The surface this binder covers is a shallow, mixed patch: nonpolar side chains set among lysines, with a glycine-containing turn at one side and an acidic residue beside it. It belongs to 30S ribosomal protein S9 from a Parcubacteria group bacterium, a protein of the small ribosomal subunit. The chain shown may be only one domain. The binder is a nanobody, a single antibody domain that grips mainly with three loops, CDR1 to CDR3. All structures and binding outcomes here were computed from predicted interfaces; none has been measured.

Target sequence: MVKLFKADKPSFDDWSANKKRISEYFPVSKLQNIITAPLDKTSLRDKFKAEIISKGGGKNGQAEAIRLAISRALVKFDGGLKKILKSHGYLTRDARKVERKKPGLKKARRAPQWQKR
Starting nanobody sequence: QVQLQESGGGLVQPGGSLRLSCAASGSTDDIYEMGWYRQPPGKQREWVATILERGGKLYADSVKGRFAISRDNAKNTVYLQMNDLKPEDTAVYYCNAHTLDGQSWGQGTQVTVSS

Predicted complex (target, then binder):
Amino acid sequence: MVKLFKADKPSFDDWSANKKRISEYFPVSKLQNIITAPLDKTSLRDKFKAEIISKGGGKNGQAEAIRLAISRALVKFDGGLKKILKSHGYLTRDARKVERKKPGLKKARRAPQWQKR
Amino acid sequence: QVQLQESGGGLVQPGGSLRLSCAASGSTDDIYEMGWYRQPPGKQREWVATILERGGKLYADSVKGRFAISRDNAKNTVYLQMNDLKPEDTAVYYCNAHTLDGQSWGQGTQVTVSS
């Protein structure tokens, strides 16, 4: 369960998870980045803080569930955010369908076999 | 690609009002967020207000109750009504817009609040 509150430049220490400061409950920065990603990608990180109640599962699964819940709360605040959040895979539990463009490969090719026709 | 044009800046006395406009043109269908920032003399650019595609609004604490953001969808134009202006509101005001491809900025309009 996630509640979003409007705020002007909140500290991440103003966030809570299970009635603890979020940095105490999620001390690993990788998980914190997962949790804040919906606000980062919508340029709203400095404009909201969150109160979070999360139960069950491991910390990675909780962080991903929280990311989904924040994304859903943002869409509830303003439905126009759905497209950008969906494009990052933040509105689905399974993000494996999101495919990024591959970088160009150094081409390995055989020279064409030219024949007089 | 989105082009933004601000207008409505000027010189005003303390306690006065101005309305800024930001007209968006180009690929405007993908805009999900527009807003106003300002850069006071000698300071970093700071956020002022945001309006989202479905009308959600957010304000910096320093302008709440004095400034109002709004949008005219038919004109692709966002407004900032600034009331009860104070000398500390003096800044270049910039409009921005966010799309899936990134953000765009206007060139800015000067607001000067001076007796």
């Amino acid at each position: 369960m996630v509640k979003l509150f409007k705020a002007d430049k909140p500290s991440f220490d103003d966030w809570s998870a299970n009635k603890k400061r979020i940095s105490e409950y999620f001390p690993v920065s990788k998980l914190q980045n997962i949790i804040t990603a919906p606000l980062d990608k919508t340029s709203l990180r400095d404009k909201f803080k969150a109160e979070i109640i999360s139960k069950g599962g491991g910390k990675n699964g909780q962080a991903e569930a929280i990311r989904l819940a924040i994304s859903r709360a943002l869409v509830k605040f303003d439905g126009g955010l759905k497209k950008i959040l969906k494009s990052h895979g933040y509105l689905t539990r399974d993000a494996r369908k999101v495919e990024r463009k591959k970088p160009g490969l150094k081409k390995a090719r055989r020279a064409p076999q030219w024949q007089k026709r | 690609q989105v082009q933004l044009q601000e207008s409505g800046g000027g010189l005003v006395q303390p306690g006065g009002s101005l309305r800024l406009s930001c007209a968006a043109s180009g690929s405007t269908d993908d805009i999900y967020e527009m807003g106003w920032y300002r850069q006071p003399p000698g300071k970093q650019r700071e956020w002022v207000a945001t309006i989202l595609e479905r009308g959600g609004k957010l304000y910096a604490d320093s302008v709440k109750g004095r400034f109002a953001i709004s949008r005219d969808n038919a004109k692709n134009t966002v407004y900032l009504q600034m009331n009860d202006l104070k000398p500390e509101d003096t800044a270049v005001y910039y409009c921005n817009a966010h799309t899936l491809d990134g953000q765009s900025w206007g060139q800015g309009t000067q607001v000067t609040v001076s007796s």

Residues are numbered sequentially along each chain. In the starting model, CDR2 did much of the gripping. The binder's Leu52 and Leu58 covered the target's Phe77, with Leu58 also reaching Lys6, Lys47 and Phe48. Arg54, Gly55 and Gly56 made backbone hydrogen bonds to the target's Asp78, and Lys57 made one to Lys6. From CDR1, Tyr32 lay against the target's Leu81 and Ile84, while Asp30 formed a salt bridge with Lys83. Leu100 of CDR3 covered Lys83 and Ile84. One uneasy spot was the framework residue Asp61, which hydrogen-bonded through its backbone to the target's Asp8 but put two negative charges close together.

## Candidate 1: Glu33→Leu and Arg54→Glu

In CDR1, Glu33 had only slight contact with the target's Thr42, Ser43, Leu44 and Lys47. In CDR2, Arg54 lay against Asp78 and Gly79 and made a backbone hydrogen bond to Asp78.

The pair was predicted to impair binding, so neither edit was kept. The binder settled in a different pose: Leu33 grazed the target's Leu81 and Ile84, and the backbone of Glu54 hydrogen-bonded to Ser43. An acidic side chain would be a poor neighbor for the target's Asp78, which may have contributed, but the two effects could not be separated here.

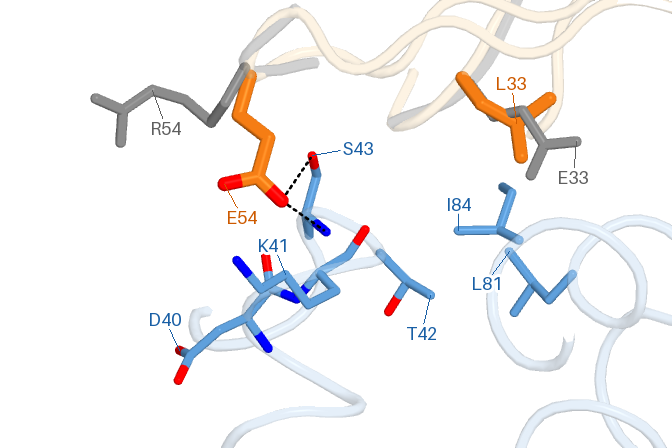
Arg54→Glu and Glu33→Leu near the target's Ser43, Leu81 and Ile84, with the old binder laid onto the new pose; old side chains are gray, new ones orange and target residues blue. Only one of the repeated predictions is pictured each time, with dashes for its possible hydrogen bonds; the text follows the consensus of the predictions, so the two can differ.

## Candidate 2: Leu58→Tyr

Leu58, at the end of CDR2, was tucked against the target's Lys6, Lys47, Phe48 and Phe77. The edit put a larger, aromatic side chain with a polar hydroxyl there.

This was predicted to impair binding severely, and Leu58 stayed. The model did not settle on a trustworthy placement, so no new contacts can be described. Tyrosine's extra size and polarity probably suited this largely nonpolar contact poorly.

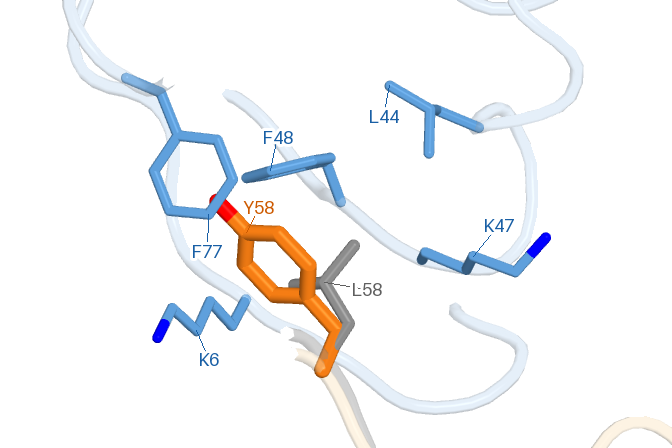
Leu58→Tyr near the target's Lys6, Lys47, Phe48 and Phe77, with the variant laid onto the earlier design's pose.

## Candidate 3: Asp30→Glu and Glu33→Arg

Asp30 held the salt bridge with the target's Lys83; Glu33 still had its slight contacts around Thr42 to Lys47. One edit kept the negative charge on a longer side chain, and the other reversed a charge.

Predicted binding was about the same, and the best design so far remained the start. The pose changed. Glu30 lost the salt bridge and only grazed the target's Lys47, while Arg33 formed a new one with Asp78 and lay against Gly80. One favorable charge pairing may simply have replaced another.

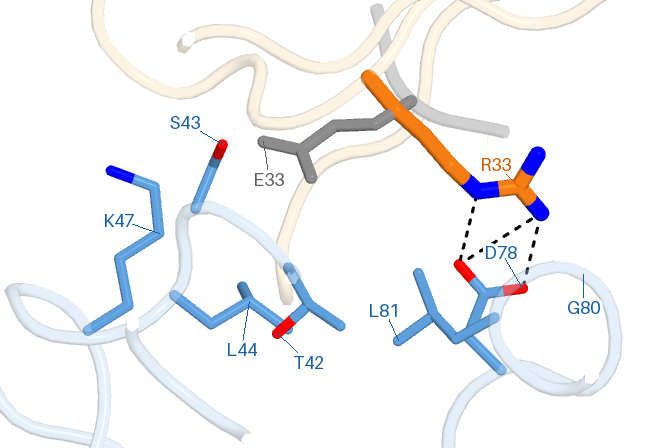
Glu33→Arg near the target's Lys47, Asp78 and Gly80.

## Candidate 4: Glu33→Thr and Leu58→Tyr

Here a small polar residue replaced Glu33, with its slight contacts, while tyrosine again replaced Leu58 and its broad contact with Lys6, Lys47, Phe48 and Phe77 of the target.

The combination was predicted to impair binding by a large margin and was dropped. Again the predicted complex was too uncertain to read contacts from. Tyr58 had done similar harm alone, so it could account for this result; what Thr33 contributed remains unknown.

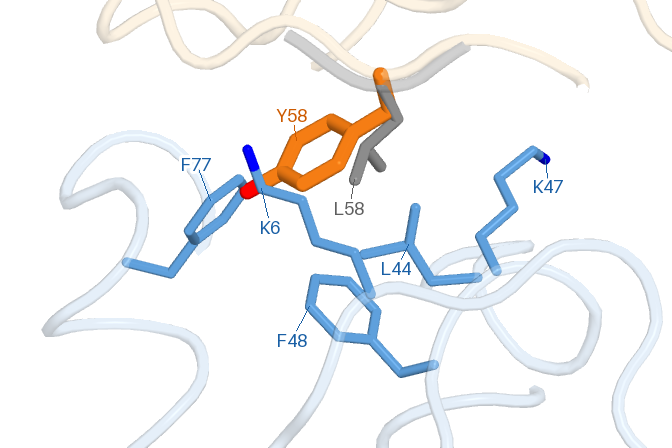
Leu58→Tyr near the target's Lys6, Lys47, Phe48 and Phe77, with the variant laid onto the earlier design's pose.

## Candidate 5: Tyr32→Lys and Gly55→Ala

Tyr32 covered the target's Leu81 and Ile84. Gly55 contributed a backbone hydrogen bond to Asp78. The edits exchanged an aromatic ring for a charged chain and added a methyl group to the CDR2 turn.

A large loss of binding was predicted, and neither edit was carried forward. No dependable pose emerged. Lysine is a weak substitute for an aromatic ring over nonpolar residues, and the target's Lys83 lies nearby with the same charge. That may be part of the cause, though the pair leaves Ala55's share open.

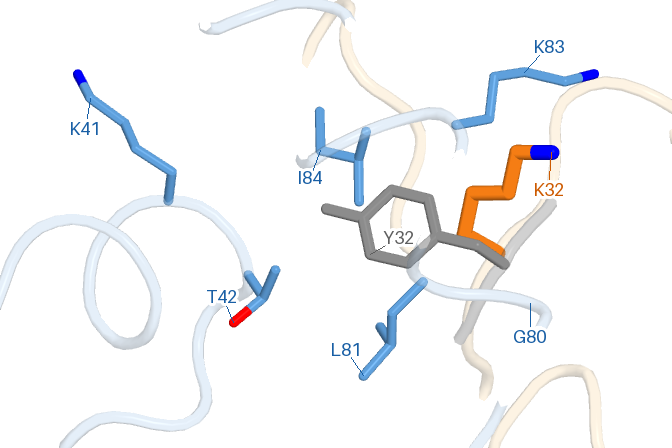
Tyr32→Lys near the target's Leu81, Lys83 and Ile84, with the variant laid onto the earlier design's pose.

## Candidate 6: Tyr32→Phe and Glu33→Leu

The first edit removed only the hydroxyl from Tyr32, which touched the target's Leu81 and Ile84. The second replaced the acidic Glu33, lightly placed near Leu44 and Lys47, with a nonpolar side chain.

Together they were predicted to impair binding, so the start remained the best design so far. Yet Phe32 covered the target's Thr42, Leu81 and Ile84, and Leu33 rested on Leu44. These contacts look at least as full as before and do not explain the loss.

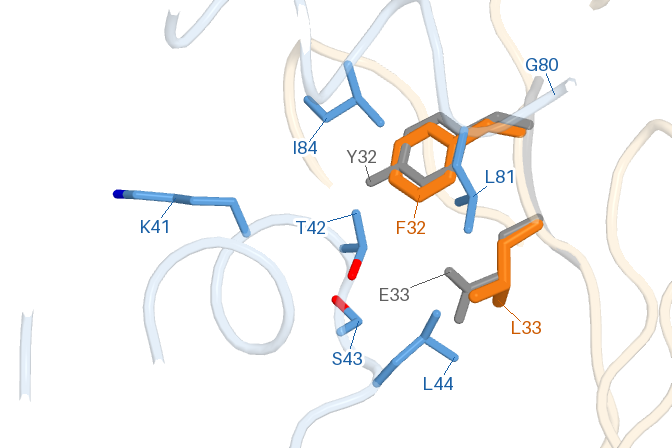
Tyr32→Phe and Glu33→Leu near the target's Thr42, Leu44, Leu81 and Ile84.

## Candidate 7: Leu52→Ile and Arg54→Ala

Leu52 lay against the target's Phe77, Asp78 and Leu81. Arg54 covered Asp78 and Gly79, with its backbone hydrogen-bonded to Asp78. One edit changed the shape of a nonpolar side chain; the other cut a long, charged one down to a methyl group.

The pair was predicted to impair binding greatly, and both original residues stayed. With no reliable placement, the contacts offer no explanation. Losing arginine's positive charge beside the target's Asp78 is a plausible cost, but Ile52 may have mattered too.

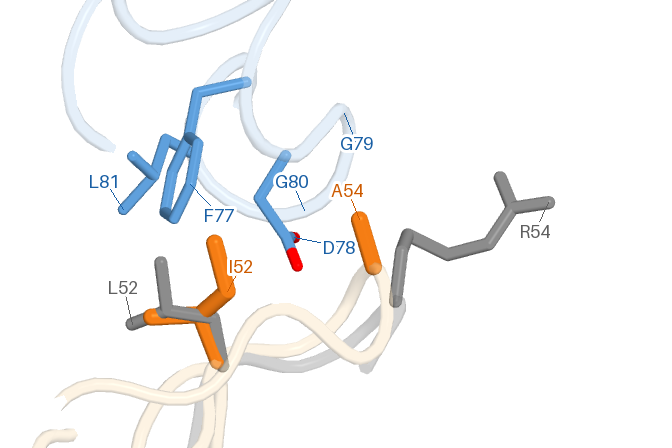
Leu52→Ile and Arg54→Ala near the target's Phe77, Asp78, Gly79 and Leu81, with the variant laid onto the earlier design's pose.

## Candidate 8: Tyr32→Thr and Leu100→Asp

Tyr32 and Leu100 both touched the target's Ile84, Tyr32 also reaching Leu81 and Leu100 reaching Lys83. The edits introduced a small polar residue and an acidic one.

Binding was predicted to be impaired by a large margin, and neither edit was kept. The model gave no pose firm enough to interpret. Both edits removed nonpolar bulk facing Ile84, a likely shared cause, although aspartate might in principle have paired with Lys83.

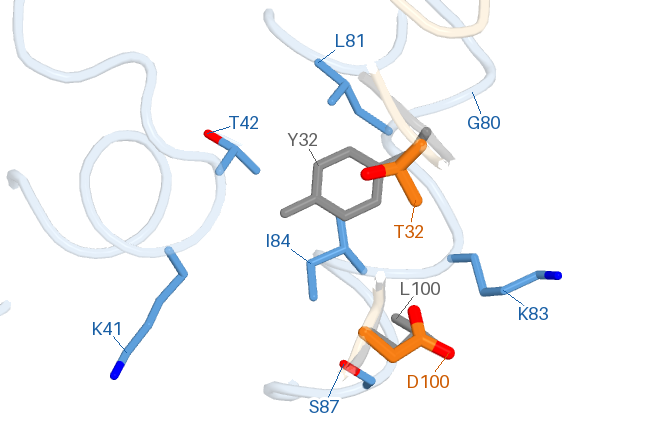
Tyr32→Thr and Leu100→Asp near the target's Leu81, Lys83 and Ile84, with the variant laid onto the earlier design's pose.

## Candidate 9: Glu33→Leu

This edit now stood alone. Glu33 had only light contact with the target's Thr42, Ser43, Leu44 and Lys47.

It was predicted to improve binding, and Leu33 was carried forward into the best design so far. Leu33 rested on the target's Leu44, and Tyr32 gained contact with Thr42. A nonpolar side chain probably suits Leu44 better than an acidic one. The comparison also clarifies two earlier pairs: with Leu33 present, Glu54 and Phe32 each appeared to cost binding.

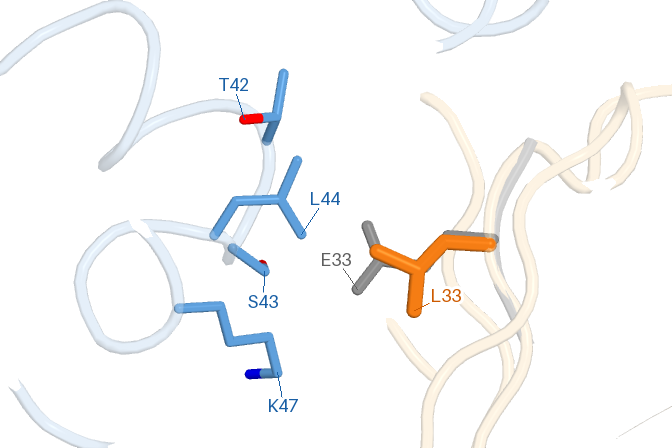
Glu33→Leu near the target's Thr42, Ser43, Leu44 and Lys47.

## Candidate 10: Asp30→Thr and Leu52→Thr

In the Leu33 design, Asp30 had only slight contact with the target's Lys83. Leu52 still covered Phe77, Asp78 and Leu81. Threonine replaced both.

The double edit was predicted to impair binding greatly and was discarded. Thr30 had no steady contact with the target. Thr52 touched Phe77 and Asp78 and hydrogen-bonded to Asp78, but contact with Leu81 disappeared, as did the backbone hydrogen bonds from Gly55 and Gly56 to Asp78. Those losses probably outweighed the new bond, though neither edit can be singled out.

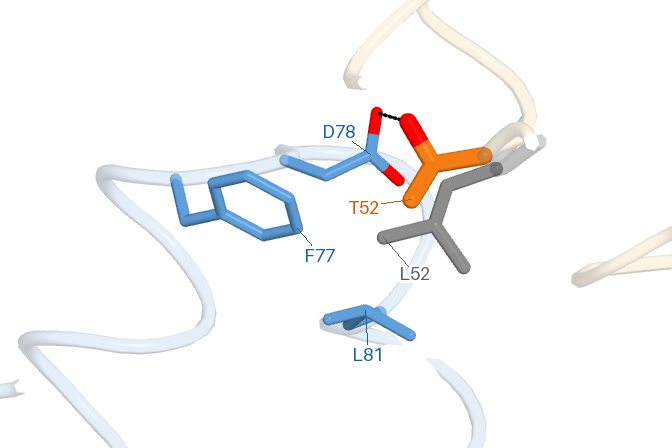
Leu52→Thr near the target's Phe77, Asp78 and Leu81.

## Candidate 11: Glu53→Tyr

Glu53, in CDR2, lay against the target's Gly80. The edit replaced a charged side chain with a bulkier aromatic one.

Predicted binding was heavily impaired, so Glu53 remained. The binder shifted to another pose, where Tyr53 rested on the target's Ser43 instead. The larger ring may have been hard to accommodate at the original site.

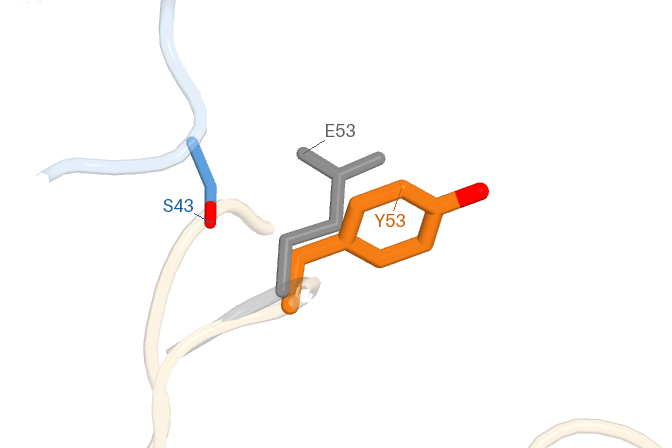
Glu53→Tyr near the target's Ser43, with the old binder laid onto the new pose.

## Candidate 12: Leu52→Gly and Lys57→Thr

Leu52 covered the target's Phe77, Asp78 and Leu81, and Lys57 made a backbone hydrogen bond to Lys6. The edits removed one side chain altogether and replaced a charged residue with a smaller, neutral one.

The pair was predicted to improve binding. Both edits joined Leu33 in the best design so far. Gly52 merely grazed Asp78, while Thr57 kept the backbone bond to Lys6. Elsewhere, Asp29 gained a backbone hydrogen bond to Lys83, Glu53 gained one to Asp78, and Leu33 reached Leu81. Removing Leu52's bulk may have let its neighbors settle better against the target.

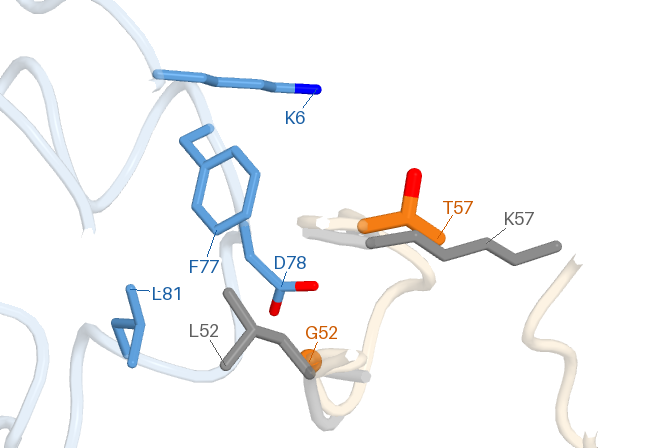
Leu52→Gly and Lys57→Thr near the target's Lys6, Phe77, Asp78 and Leu81.

## Candidate 13: Tyr32→Trp

Tyr32 now covered the target's Thr42, Leu81 and Ile84. Tryptophan offered a larger aromatic surface that still carries a polar group.

Binding was predicted to stay about level, and Tyr32 was retained. Trp32 kept all three contacts and its side chain hydrogen-bonded to the backbone of Thr42. Asp30 regained its salt bridge with Lys83, but Asp29 lost its backbone bond to that lysine and Leu33 lost Leu81. The gains and losses probably offset one another.

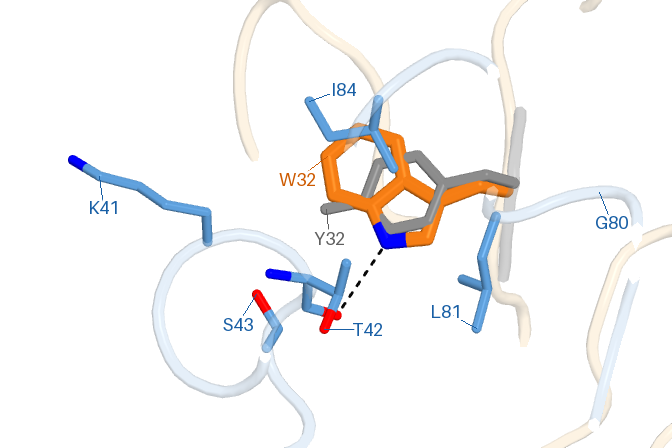
Tyr32→Trp near the target's Thr42, Leu81 and Ile84.

## Candidate 14: Gly52→Arg and Thr57→Asn

Gly52 only grazed the target's Asp78, and Thr57 held its backbone hydrogen bond to Lys6. The edits placed a long, positively charged side chain at 52 and a polar amide at 57.

This pair was predicted to impair binding severely, and neither edit was adopted. The pose changed: Arg52 hydrogen-bonded to the target's His88 and to the backbone of Lys41, but Asn57 had no steady contact. Arginine's bulk may have displaced the loop, a suspicion this pair alone cannot settle.

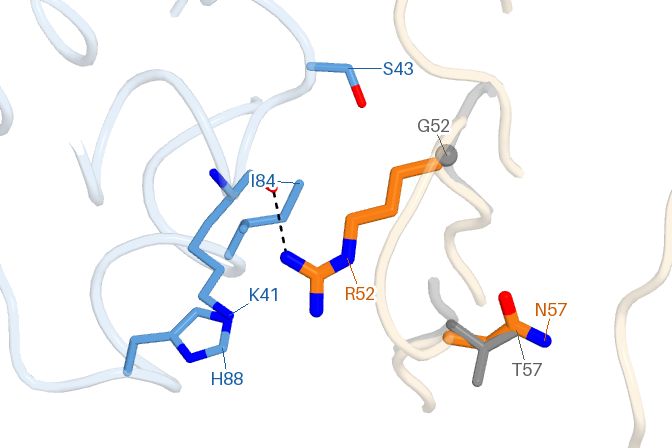
Gly52→Arg and Thr57→Asn near the target's Lys41 and His88, with the old binder laid onto the new pose.

## Candidate 15: Thr57→Lys

This edit restored the starting residue at 57 while keeping Leu33 and Gly52. Thr57 contacted the target's Lys6 through a backbone hydrogen bond.

No real change in binding was predicted, and Thr57 stayed. Lys57 made the same backbone bond. It follows that Leu52→Gly probably accounted for most of the gain when the two edits arrived together.

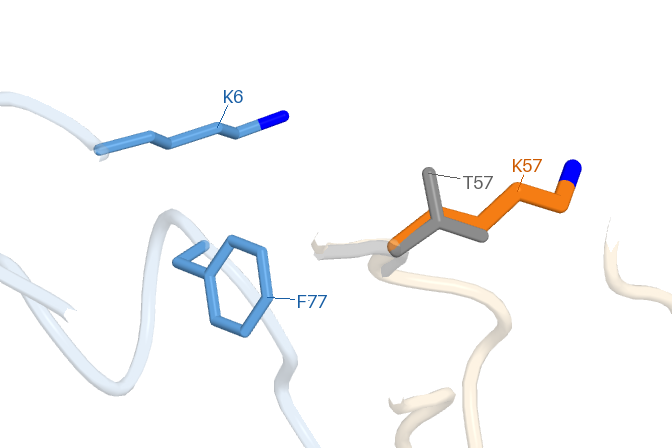
Thr57→Lys near the target's Lys6 and Phe77.

## Candidate 16: Gly55→Tyr

Gly55 contributed a backbone hydrogen bond to the target's Asp78. Tyrosine added a large side chain to the turn.

The edit was predicted to be neutral for binding and was not carried forward. Tyr55 kept the backbone bond, and its ring added no recorded contact with the target, which fits the unchanged outcome.

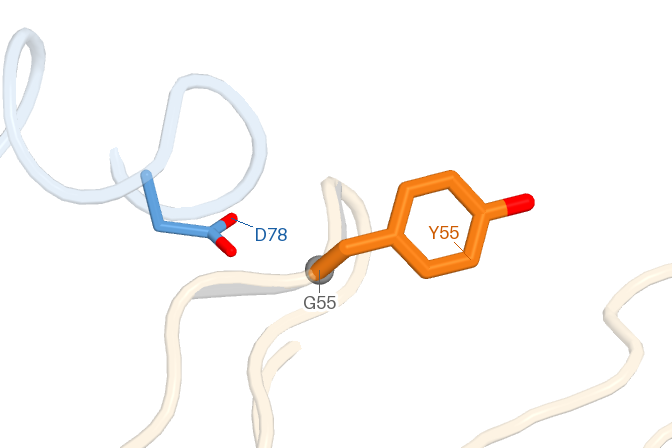
Gly55→Tyr near the target's Asp78.

## Candidate 17: Thr57→Trp

Once more the edit fell on Thr57, bonded through its backbone to the target's Lys6. This time it brought a large aromatic side chain.

Predicted binding hardly moved, so Thr57 was kept. Trp57 preserved the backbone bond and also lay against Lys6. That extra contact apparently added little, perhaps because the lysine is polar and charged.

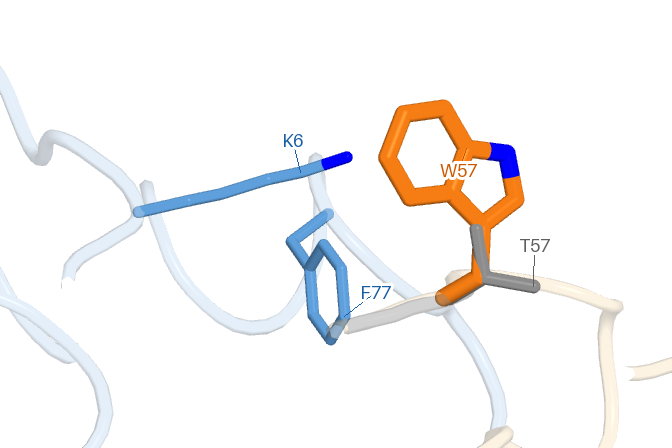
Thr57→Trp near the target's Lys6 and Phe77.

## Candidate 18: Thr57→Asn

Asparagine replaced Thr57, now without any change at Gly52. The old residue's contact was again the backbone hydrogen bond to the target's Lys6.

The edit was predicted to leave binding essentially unchanged, and Thr57 remained. Asn57 kept the same bond. Since asparagine was tolerated alone, Arg52 was the likelier source of the earlier pair's large loss.

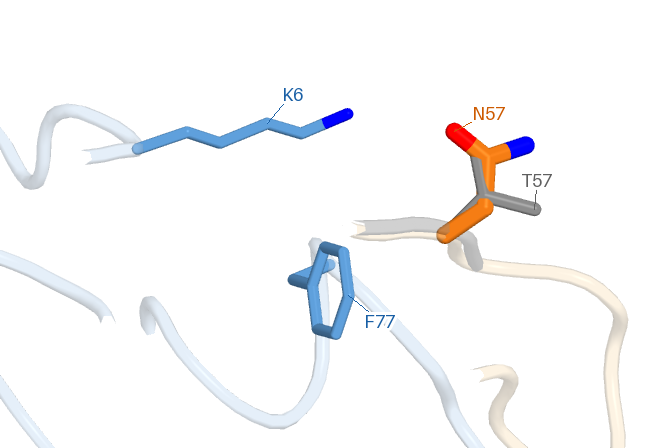
Thr57→Asn near the target's Lys6 and Phe77.

## The best design overall

The best design carried Glu33→Leu, Leu52→Gly and Lys57→Thr, and was predicted to improve binding greatly over the start.

Final nanobody sequence: QVQLQESGGGLVQPGGSLRLSCAASGSTDDIYLMGWYRQPPGKQREWVATIGERGGTLYADSVKGRFAISRDNAKNTVYLQMNDLKPEDTAVYYCNAHTLDGQSWGQGTQVTVSS

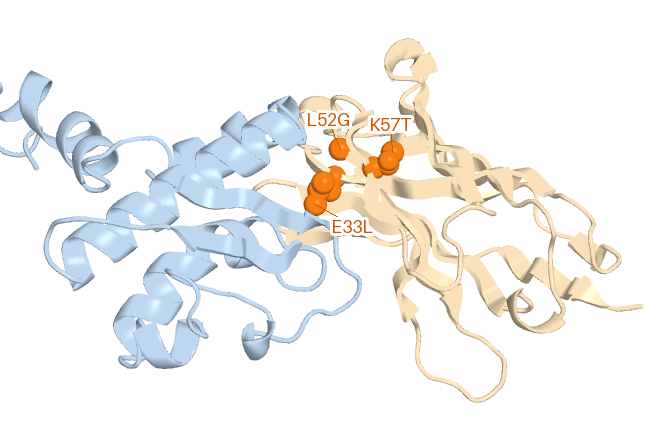
The whole final complex, with the target in pale blue, the binder in pale orange and the side chains that differ from the start as orange spheres.

## What this target wants from a binder

The predictions favored nonpolar side chains where the target is nonpolar. Leu58 of the binder, against Phe48 and Phe77, should stay: tyrosine there was heavily penalized. Leucine at 33 suited the target's Leu44. Leu100, facing Ile84, looks worth keeping, but was tested only alongside another edit.

Position 32 favored an aromatic ring with a polar group. Tyrosine and tryptophan performed alike, while phenylalanine looked worse beside Leu33. Lysine and threonine appeared only in pairs that failed badly in prediction.

Around the target's Asp78, the binder's CDR2 backbone carried much of the grip. Glycine was favored at 52, and bulky arginine was probably harmful; isoleucine and threonine were never isolated. Glu53 should not become tyrosine. Arg54 is best kept, since glutamate appeared costly and alanine was tried only in a poor pair. Position 55 tolerated tyrosine, and 57 accepted lysine, threonine, asparagine or tryptophan, as the backbone bond persisted in each single edit.

Asp30 remains unsettled because both its edits came with partners. Asp61, still close to the target's Asp8, was never varied, so its like-charge clash is an open question. The broader lesson is to protect the backbone bonds and nonpolar contacts, and to avoid bulk that shifts CDR2.